The target is a response regulatory domain-containing protein from Cytophagales, possibly a single domain of it.

Target sequence: MKNSKNHYQNIFLIDDDRLFIVKYHKIFTNLVQYVNIEFSMSAATALVKLEDLHTKSRFPELITLDWNLRMGGGELFLEKFEQQFAHLYPNTKVLVISGMAREIAAAKQADYPFVIDVLPKPVSMKELSQIL

Starting antibody Fv, numbered sequentially along each chain: VH: EVQLQESGPSLVKPSQTLSLTCSVTGDSITSHYWSWIRKFPGNKLEYMGYILRSGSTGYHPSLKSRISITRDTSKNQHYLQLSSVTTEDTATYYCANNGIHYWGEGTLVTVSA VL: DIVLTQSPATLSVTPGDSVSLSCRASQSVAKFLHWYQQKSHESPRLLIKYATQSVSGIPSRFSGSGSGTDFTLSINSVETEDFGMYFCQQSAWELETFGGGTKLEIK

Here is the predicted structure of the unmutated complex.
Amino acid sequence: MKNSKNHYQNIFLIDDDRLFIVKYHKIFTNLVQYVNIEFSMSAATALVKLEDLHTKSRFPELITLDWNLRMGGGELFLEKFEQQFAHLYPNTKVLVISGMAREIAAAKQADYPFVIDVLPKPVSMKELSQIL
Amino acid sequence: EVQLQESGPSLVKPSQTLSLTCSVTGDSITSHYWSWIRKFPGNKLEYMGYILRSGSTGYHPSLKSRISITRDTSKNQHYLQLSSVTTEDTATYYCANNGIHYWGEGTLVTVSA
Amino acid sequence: DIVLTQSPATLSVTPGDSVSLSCRASQSVAKFLHWYQQKSHESPRLLIKYATQSVSGIPSRFSGSGSGTDFTLSINSVETEDFGMYFCQQSAWELETFGGGTKLEIK
């Protein structure tokens, strides 16, 4: 894999399970030198933090999104992200993580062009390295 | 441009189910998510709920036991059903698209014996 | 629930005056705050999106400012066509909420 294709300095993690946030944080810090990682445990707090990062010129290049978020689910996040941010950040990509990845992947990538992949939970270091 | 038009009965009796249709032209209802909002006498607005592209819904907690939002993608329409209505449900009902709302014309529904 | 508190409830002005309408959110909505105008027997019309962004077809006398919890809609040199109701709306949280409105009326 050629690291020059995707340069990820800022990564944002969205999952309501802290254990997965810690797991993915550790994986990304092992895979990416000098990475900045932010996280949120809900769609709404994620949108608020993303607007803050936008104003600070630190918007993420990669967002990981757990599909089974409470309070509207991952789909509501994708809708609101598309409305506010997708046109501003055409190079920002979303990785969806779902226990139903096989069932939803084609539809979600078709509905949301910024979704680069839909991976089964739990996601391995090998799978994440292939995204990077 | 996208246009939305609400339709349905203007008078509903207490305890009945209020049923409204939102007809959309100028875009596909599967390209956005859609909402129902009502305006009470006295100018208070209440966000009732939404339906996502997948057909998944979310509802205001105070309405959750009585509300249903559905759609028919072949007709490019969404539907609101509100059961067990009372006079407190008298309002102008609007359909709207996504988080920055392009609103329909609204339809006044009076709940009266 | 995110409560949006608009003030004043009523604002009486003479055409040509410049005015400011306030919306305060009970929790941060960042810039996910929008302003609408609604005249009698009409649907709400979007004036300002995302706190500060102009909307095509809206007169330049309308402008918005703020972020987080404190937001202002400004109307520079009010015209007779501007009288009516003004609502703020937040779209950051799953269930969107509206302010109680400010009525702009002729003095």

All structures and changes in binding here are computational predictions, not measurements.

Carrying proline in place of heavy Leu52 and valine in place of light Ala30, the binder is predicted to be far weaker than the template, the best design so far and initially the starting Fv. Leu52 lies against the target's Glu75 and Leu76, and Ala30 against its Val48 and Glu51. The mutant cannot be placed reliably, so neither mutation can be singled out.

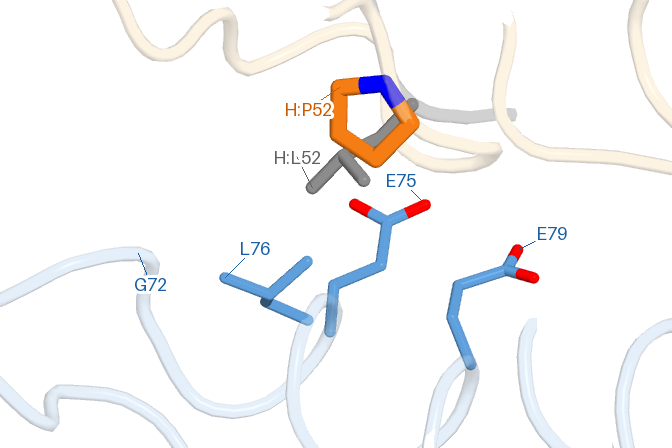
Proline in place of heavy Leu52, overlaid on the template's pose near target Glu75 and Leu76, with the old side chain gray, the new orange and target residues blue. Each close-up shows one of several predicted models, with close polar atoms joined by dashes; only those that persist from model to model count as bonds in the text.

Compared with the template, the mutant with valine in place of heavy Ser54 and tyrosine in place of light Phe32 shows a large predicted loss of affinity. Ser54 hydrogen-bonds to target Glu75 through both backbone and side chain, while Phe32 meets target Leu47, Gln84 and Phe85. The new pose is uncertain, but valine has no hydroxyl to offer Glu75.

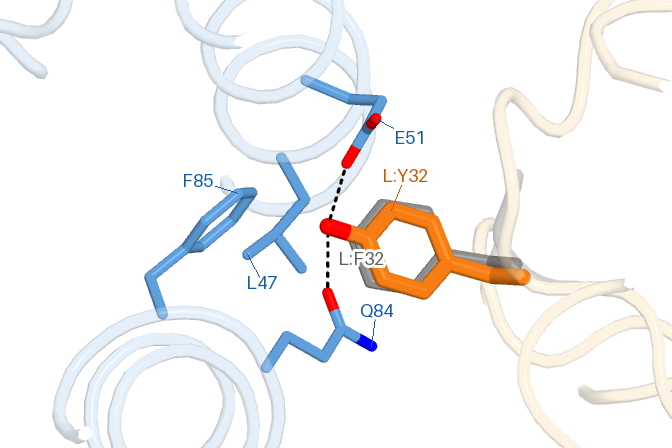
Tyrosine in place of light Phe32, with target Leu47, Gln84 and Phe85.

For threonines in place of heavy Ser54 and Ser56, the predicted outcome is a large loss of affinity. Both serines sit by target Glu75, Ser56 only grazing it. No dependable pose emerges. Threonine keeps the hydroxyl, so its added methyl may be the difficulty at either site.

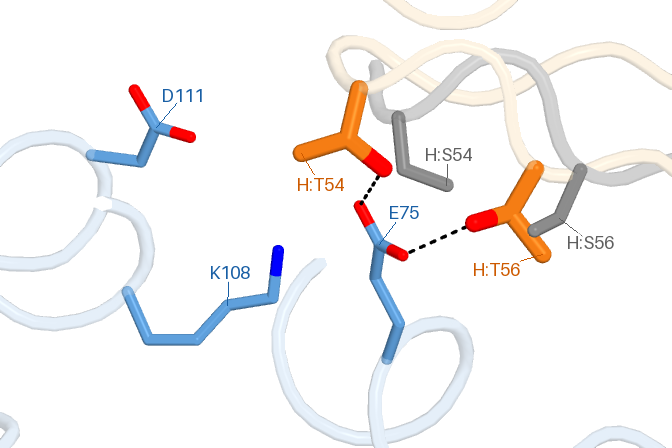
Threonines in place of heavy Ser54 and Ser56, near target Glu75.

With isoleucine in place of heavy Leu52, binding drops sharply, per the model, and the pose becomes uncertain. Isoleucine is as large and hydrophobic as leucine but branches nearer the backbone, which suggests that shape matters against target Glu75 and Leu76.

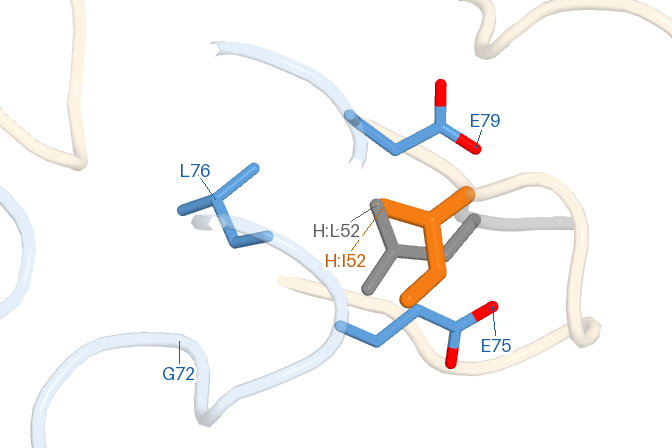
Isoleucine in place of heavy Leu52, overlaid on the template's pose near target Glu75 and Leu76.

Against the template, valine in place of heavy Tyr50 with phenylalanine in place of light Trp93 is computed to be far weaker. Tyr50 rests on target Leu76, while Trp93 touches target Ala44 and hydrogen-bonds to Lys80 through its backbone. Both side chains shrink, and with no trustworthy pose their effects cannot be separated.

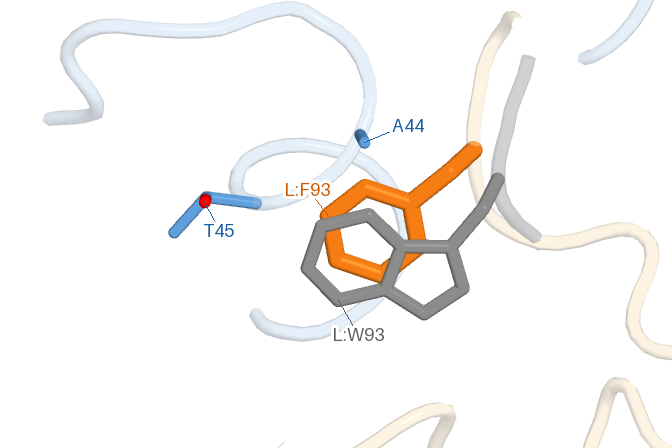
Phenylalanine in place of light Trp93, with target Ala44 and Thr45.

Carrying valine in place of light Phe32 and histidine in place of light Tyr50, the binder is expected to be much weaker. Both original rings lie against target Gln84. The mutant has no settled position to show which change matters, and the starting Fv remains the template.

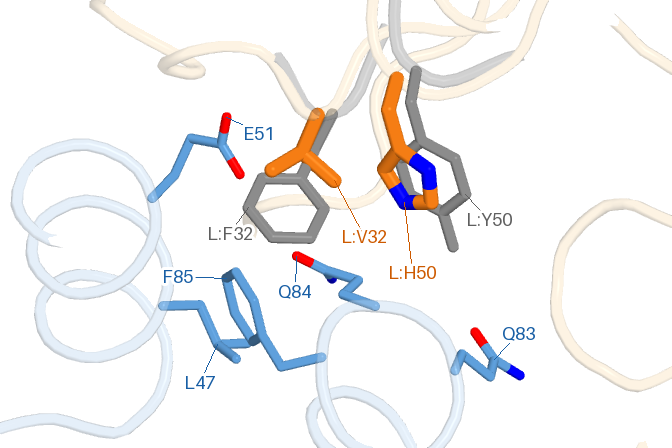
Valine in place of light Phe32 and histidine in place of light Tyr50, near target Leu47, Gln84 and Phe85.

Relative to the template, the mutant with valine in place of light Ala92 shows a predicted gain in affinity. In CDR-L3, alanine only brushes target Ala44, Leu47, Val48 and Lys80, whereas valine sits firmly against Ala44 and Leu47. Its extra carbons probably fill space over this hydrophobic helical patch. This mutant becomes the template.

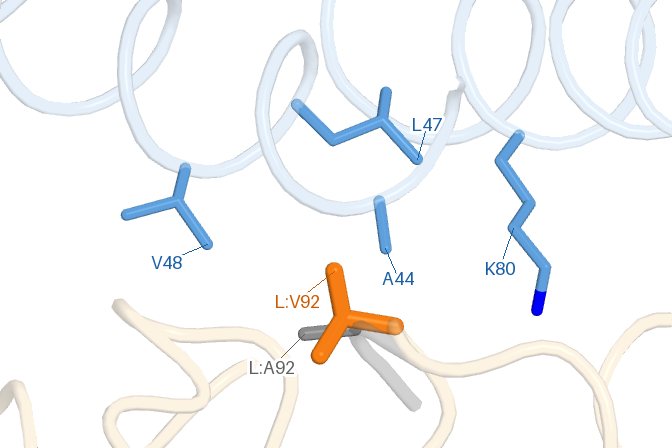
Valine in place of light Ala92, with target Ala44, Leu47, Val48 and Lys80.

For proline in place of light Phe32 and leucine in place of light Val92, the predicted outcome is a gain of affinity. Proline keeps target Gln84 but gives up Leu47 and Phe85, while leucine keeps target Leu47 and trades Ala44 for Val48. The smaller residue may make room for the longer one, though their contributions are not separated. Both enter the template.

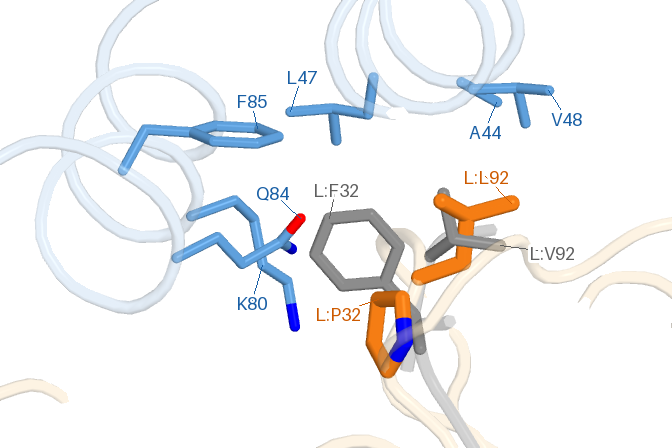
Leucine in place of light Val92 and proline in place of light Phe32, with target Leu47, Val48 and Gln84.

With asparagine in place of heavy Gly99, modelled binding holds about steady. Glycine in CDR-H3 makes no lasting contact, and asparagine merely skims target Glu79, Glu82 and Gln83, apparently too lightly to matter. The template keeps glycine.

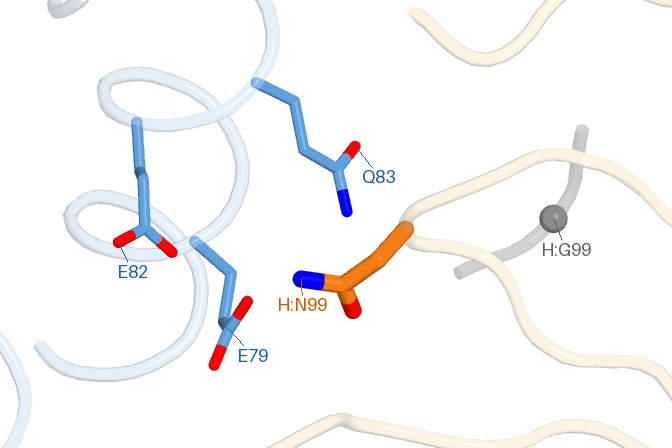
Asparagine in place of heavy Gly99, with the template overlaid on the new pose near target Glu79, Glu82 and Gln83.

Against the template, serine in place of heavy Leu52 is predicted to be far weaker. Serine hydrogen-bonds to target Glu75, and heavy Tyr33 gains bonds to the backbone of Glu75 and Leu76. However, leucine's close fit against both is gone, light Tyr50 leaves target Gln84, and light Leu92 leaves target Val48. The polar gains seem a poor exchange for that packing.

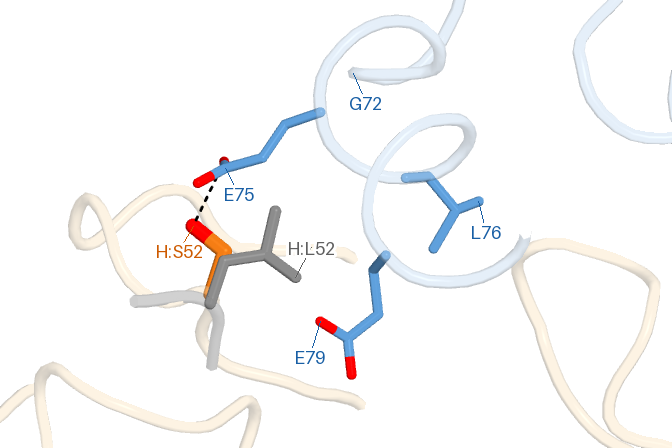
Serine in place of heavy Leu52, with target Glu75 and Leu76.

Carrying tyrosine in place of light Pro32, the binder is computed to be much weaker. The ring meets target Leu47 instead of Gln84, light Ala30 loses target Glu51, and light Leu92 picks up target Ala44. Tyrosine may crowd Leu92, which already covers Leu47.

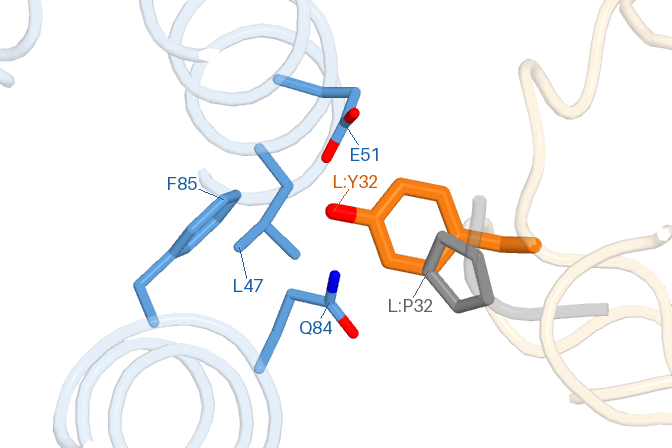
Tyrosine in place of light Pro32, with target Leu47, Glu51 and Gln84.

Compared with the template, the mutant with arginine in place of light Ser91 shows a large modelled loss of affinity. The backbone hydrogen bond to target Lys80 survives, so the contacts do not explain the drop. Bulk or a positive charge beside the lysine could be responsible.

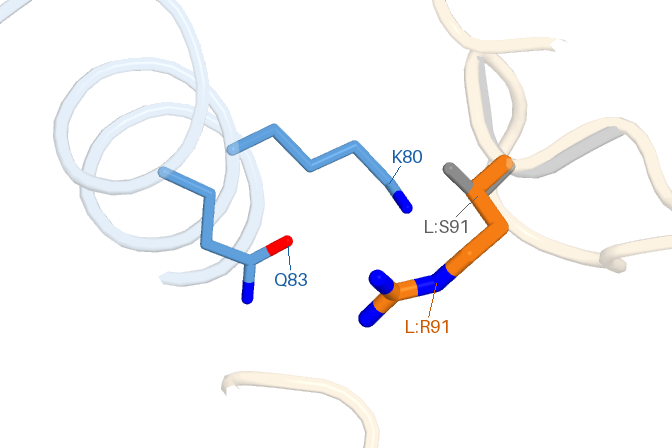
Arginine in place of light Ser91, with target Lys80 and Gln83.

For histidine in place of heavy Arg53 and tyrosine in place of heavy Ser56, the predicted outcome is a large loss of affinity, with no reliable pose. Arg53 forms salt bridges with target Glu79 and Glu82 and lies against Tyr112. Histidine, shorter and mostly neutral, is unlikely to replace it, though the new bulk near target Glu75 may also count.

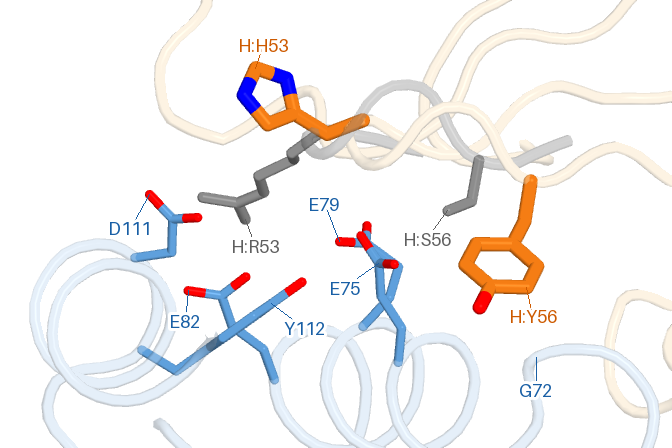
Histidine in place of heavy Arg53 and tyrosine in place of heavy Ser56, near target Glu75, Glu79, Glu82 and Tyr112.

With tyrosine in place of light Glu94, binding drops, per the model. Glutamate lies along target Met71 and Leu76 and hydrogen-bonds to the backbone of Gly72. Tyrosine retains only Met71, suggesting that a rigid ring fits this target loop less well than a flexible polar chain.

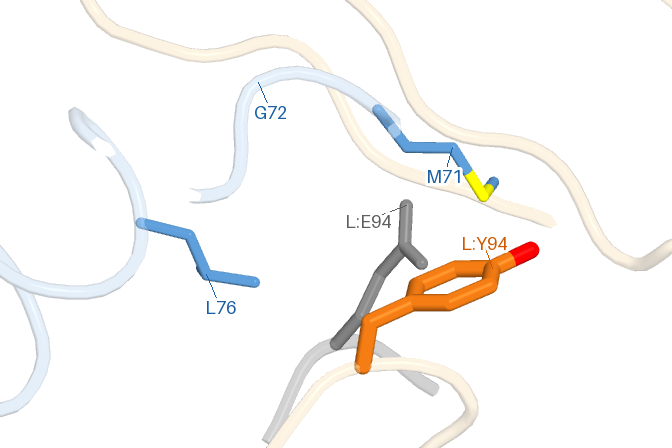
Tyrosine in place of light Glu94, with target Met71, Gly72 and Leu76.

Against the template, phenylalanine in place of light Trp93 with alanine in place of light Glu94 is predicted to be far weaker. Trp93 here spans target Ala43, Ala44, Leu47, Met71, Leu76, Phe77 and Lys80 and hydrogen-bonds to Met71's backbone, but phenylalanine keeps only Ala44. Alanine loses Met71 and the Gly72 bond and hardly reaches Leu76. New contacts to Met71 from heavy Tyr50 and light Leu95 apparently do not compensate.

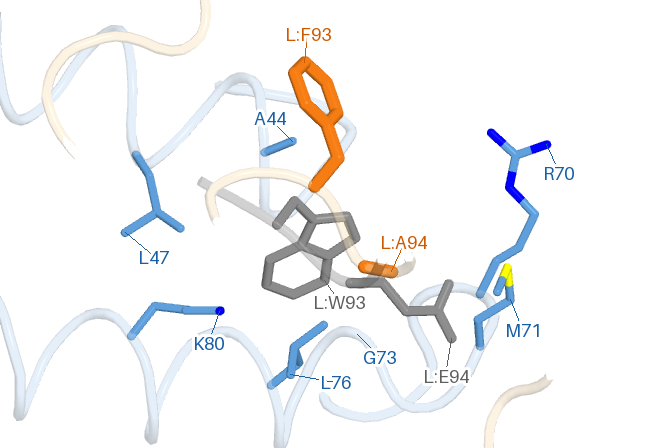
Phenylalanine in place of light Trp93 and alanine in place of light Glu94, with target Ala44, Met71 and Leu76.

Carrying phenylalanine in place of heavy Leu52 and aspartate in place of light Ser91, the binder is expected to be much weaker. Phenylalanine keeps target Glu75 and Leu76 and adds Glu79, while aspartate keeps the backbone bond to target Lys80 and adds a salt bridge. These gains leave the loss unexplained, although a poorly fitting ring or a partly buried charge could outweigh them.

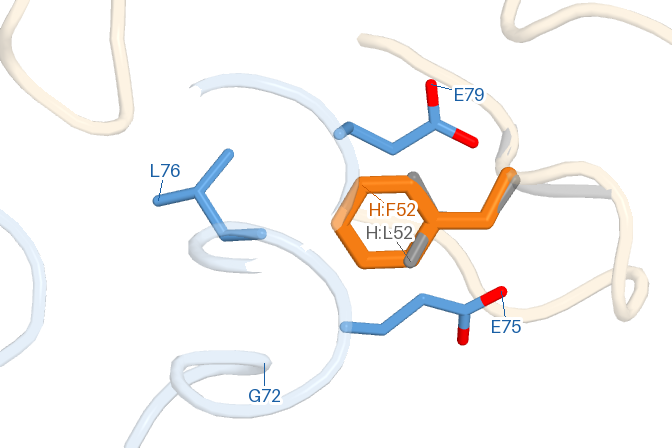
Phenylalanine in place of heavy Leu52, with target Glu75, Leu76 and Glu79.

Relative to the template, the mutant with phenylalanine in place of light Trp93 and isoleucine in place of light Leu95 shows a predicted gain in affinity. Phenylalanine again keeps only target Ala44, position 95 has no steady target contact before or after, and light Leu92 gains Ala44. The contacts hardly account for the gain, and CDR-L3 may simply settle better. Both mutations are kept. Glu94 is intact here, hinting that its removal contributed to the earlier loss with Phe93.

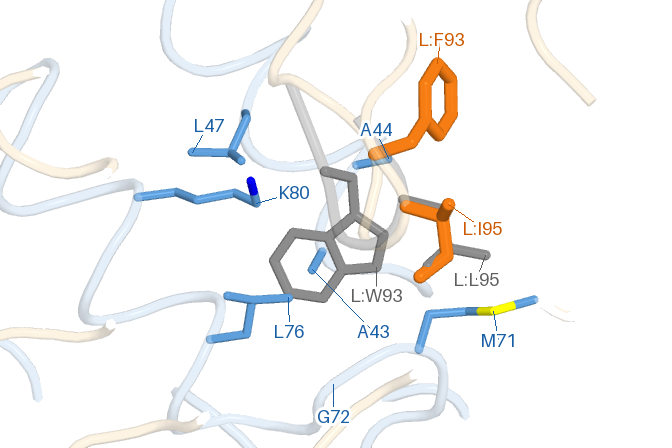
Phenylalanine in place of light Trp93 and isoleucine in place of light Leu95, near target Ala44, Leu47 and Met71.

This last mutant is the best overall, with a confidently modelled interface and far stronger predicted binding than the start. It carries light Pro32, Leu92, Phe93 and Ile95, and its heavy chain is unchanged.

Final sequence: VH: EVQLQESGPSLVKPSQTLSLTCSVTGDSITSHYWSWIRKFPGNKLEYMGYILRSGSTGYHPSLKSRISITRDTSKNQHYLQLSSVTTEDTATYYCANNGIHYWGEGTLVTVSA VL: DIVLTQSPATLSVTPGDSVSLSCRASQSVAKPLHWYQQKSHESPRLLIKYATQSVSGIPSRFSGSGSGTDFTLSINSVETEDFGMYFCQQSLFEIETFGGGTKLEIK

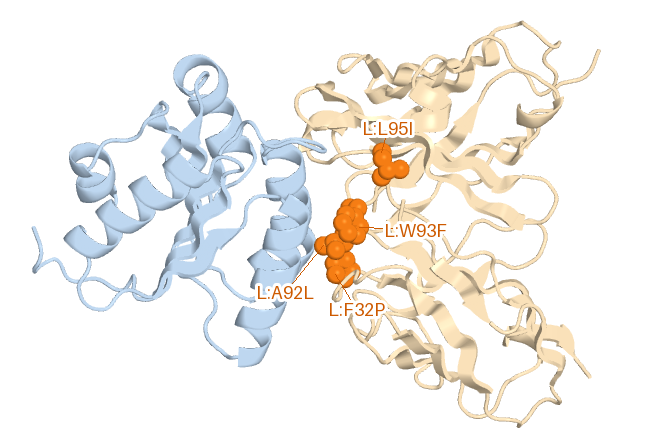
The final complex, target pale blue and binder pale orange, with side chains that differ from the start as orange spheres.

Against this target, the predictions favor an aliphatic side chain larger than alanine at light 92, covering target Ala44, Leu47 and Val48. Leucine works there alongside compact light Pro32, where tyrosine is best avoided. Light Phe93 is favored together with Ile95, though neither is tested alone. Light 94 prefers glutamate to tyrosine beside the target's Met71–Gly72 loop. Target Lys80 is held by the backbone of light Ser91 and a salt bridge from light Glu96, and neither mutant with a charge at light 91 fares well.

On the heavy chain, the predictions favor leucine at 52 against target Glu75 and Leu76, with Tyr33 and Tyr50 also covering Leu76. Even isoleucine or serine alone at 52 is heavily penalized. They also support keeping positively charged Arg53 for target Glu79 and Glu82, and small, hydrogen-bonding Ser54 for Glu75, although these two are changed only in paired mutations. Extra hydrogen bonds or salt bridges do not by themselves bring stronger predicted binding, and they are not worth disturbing this packing.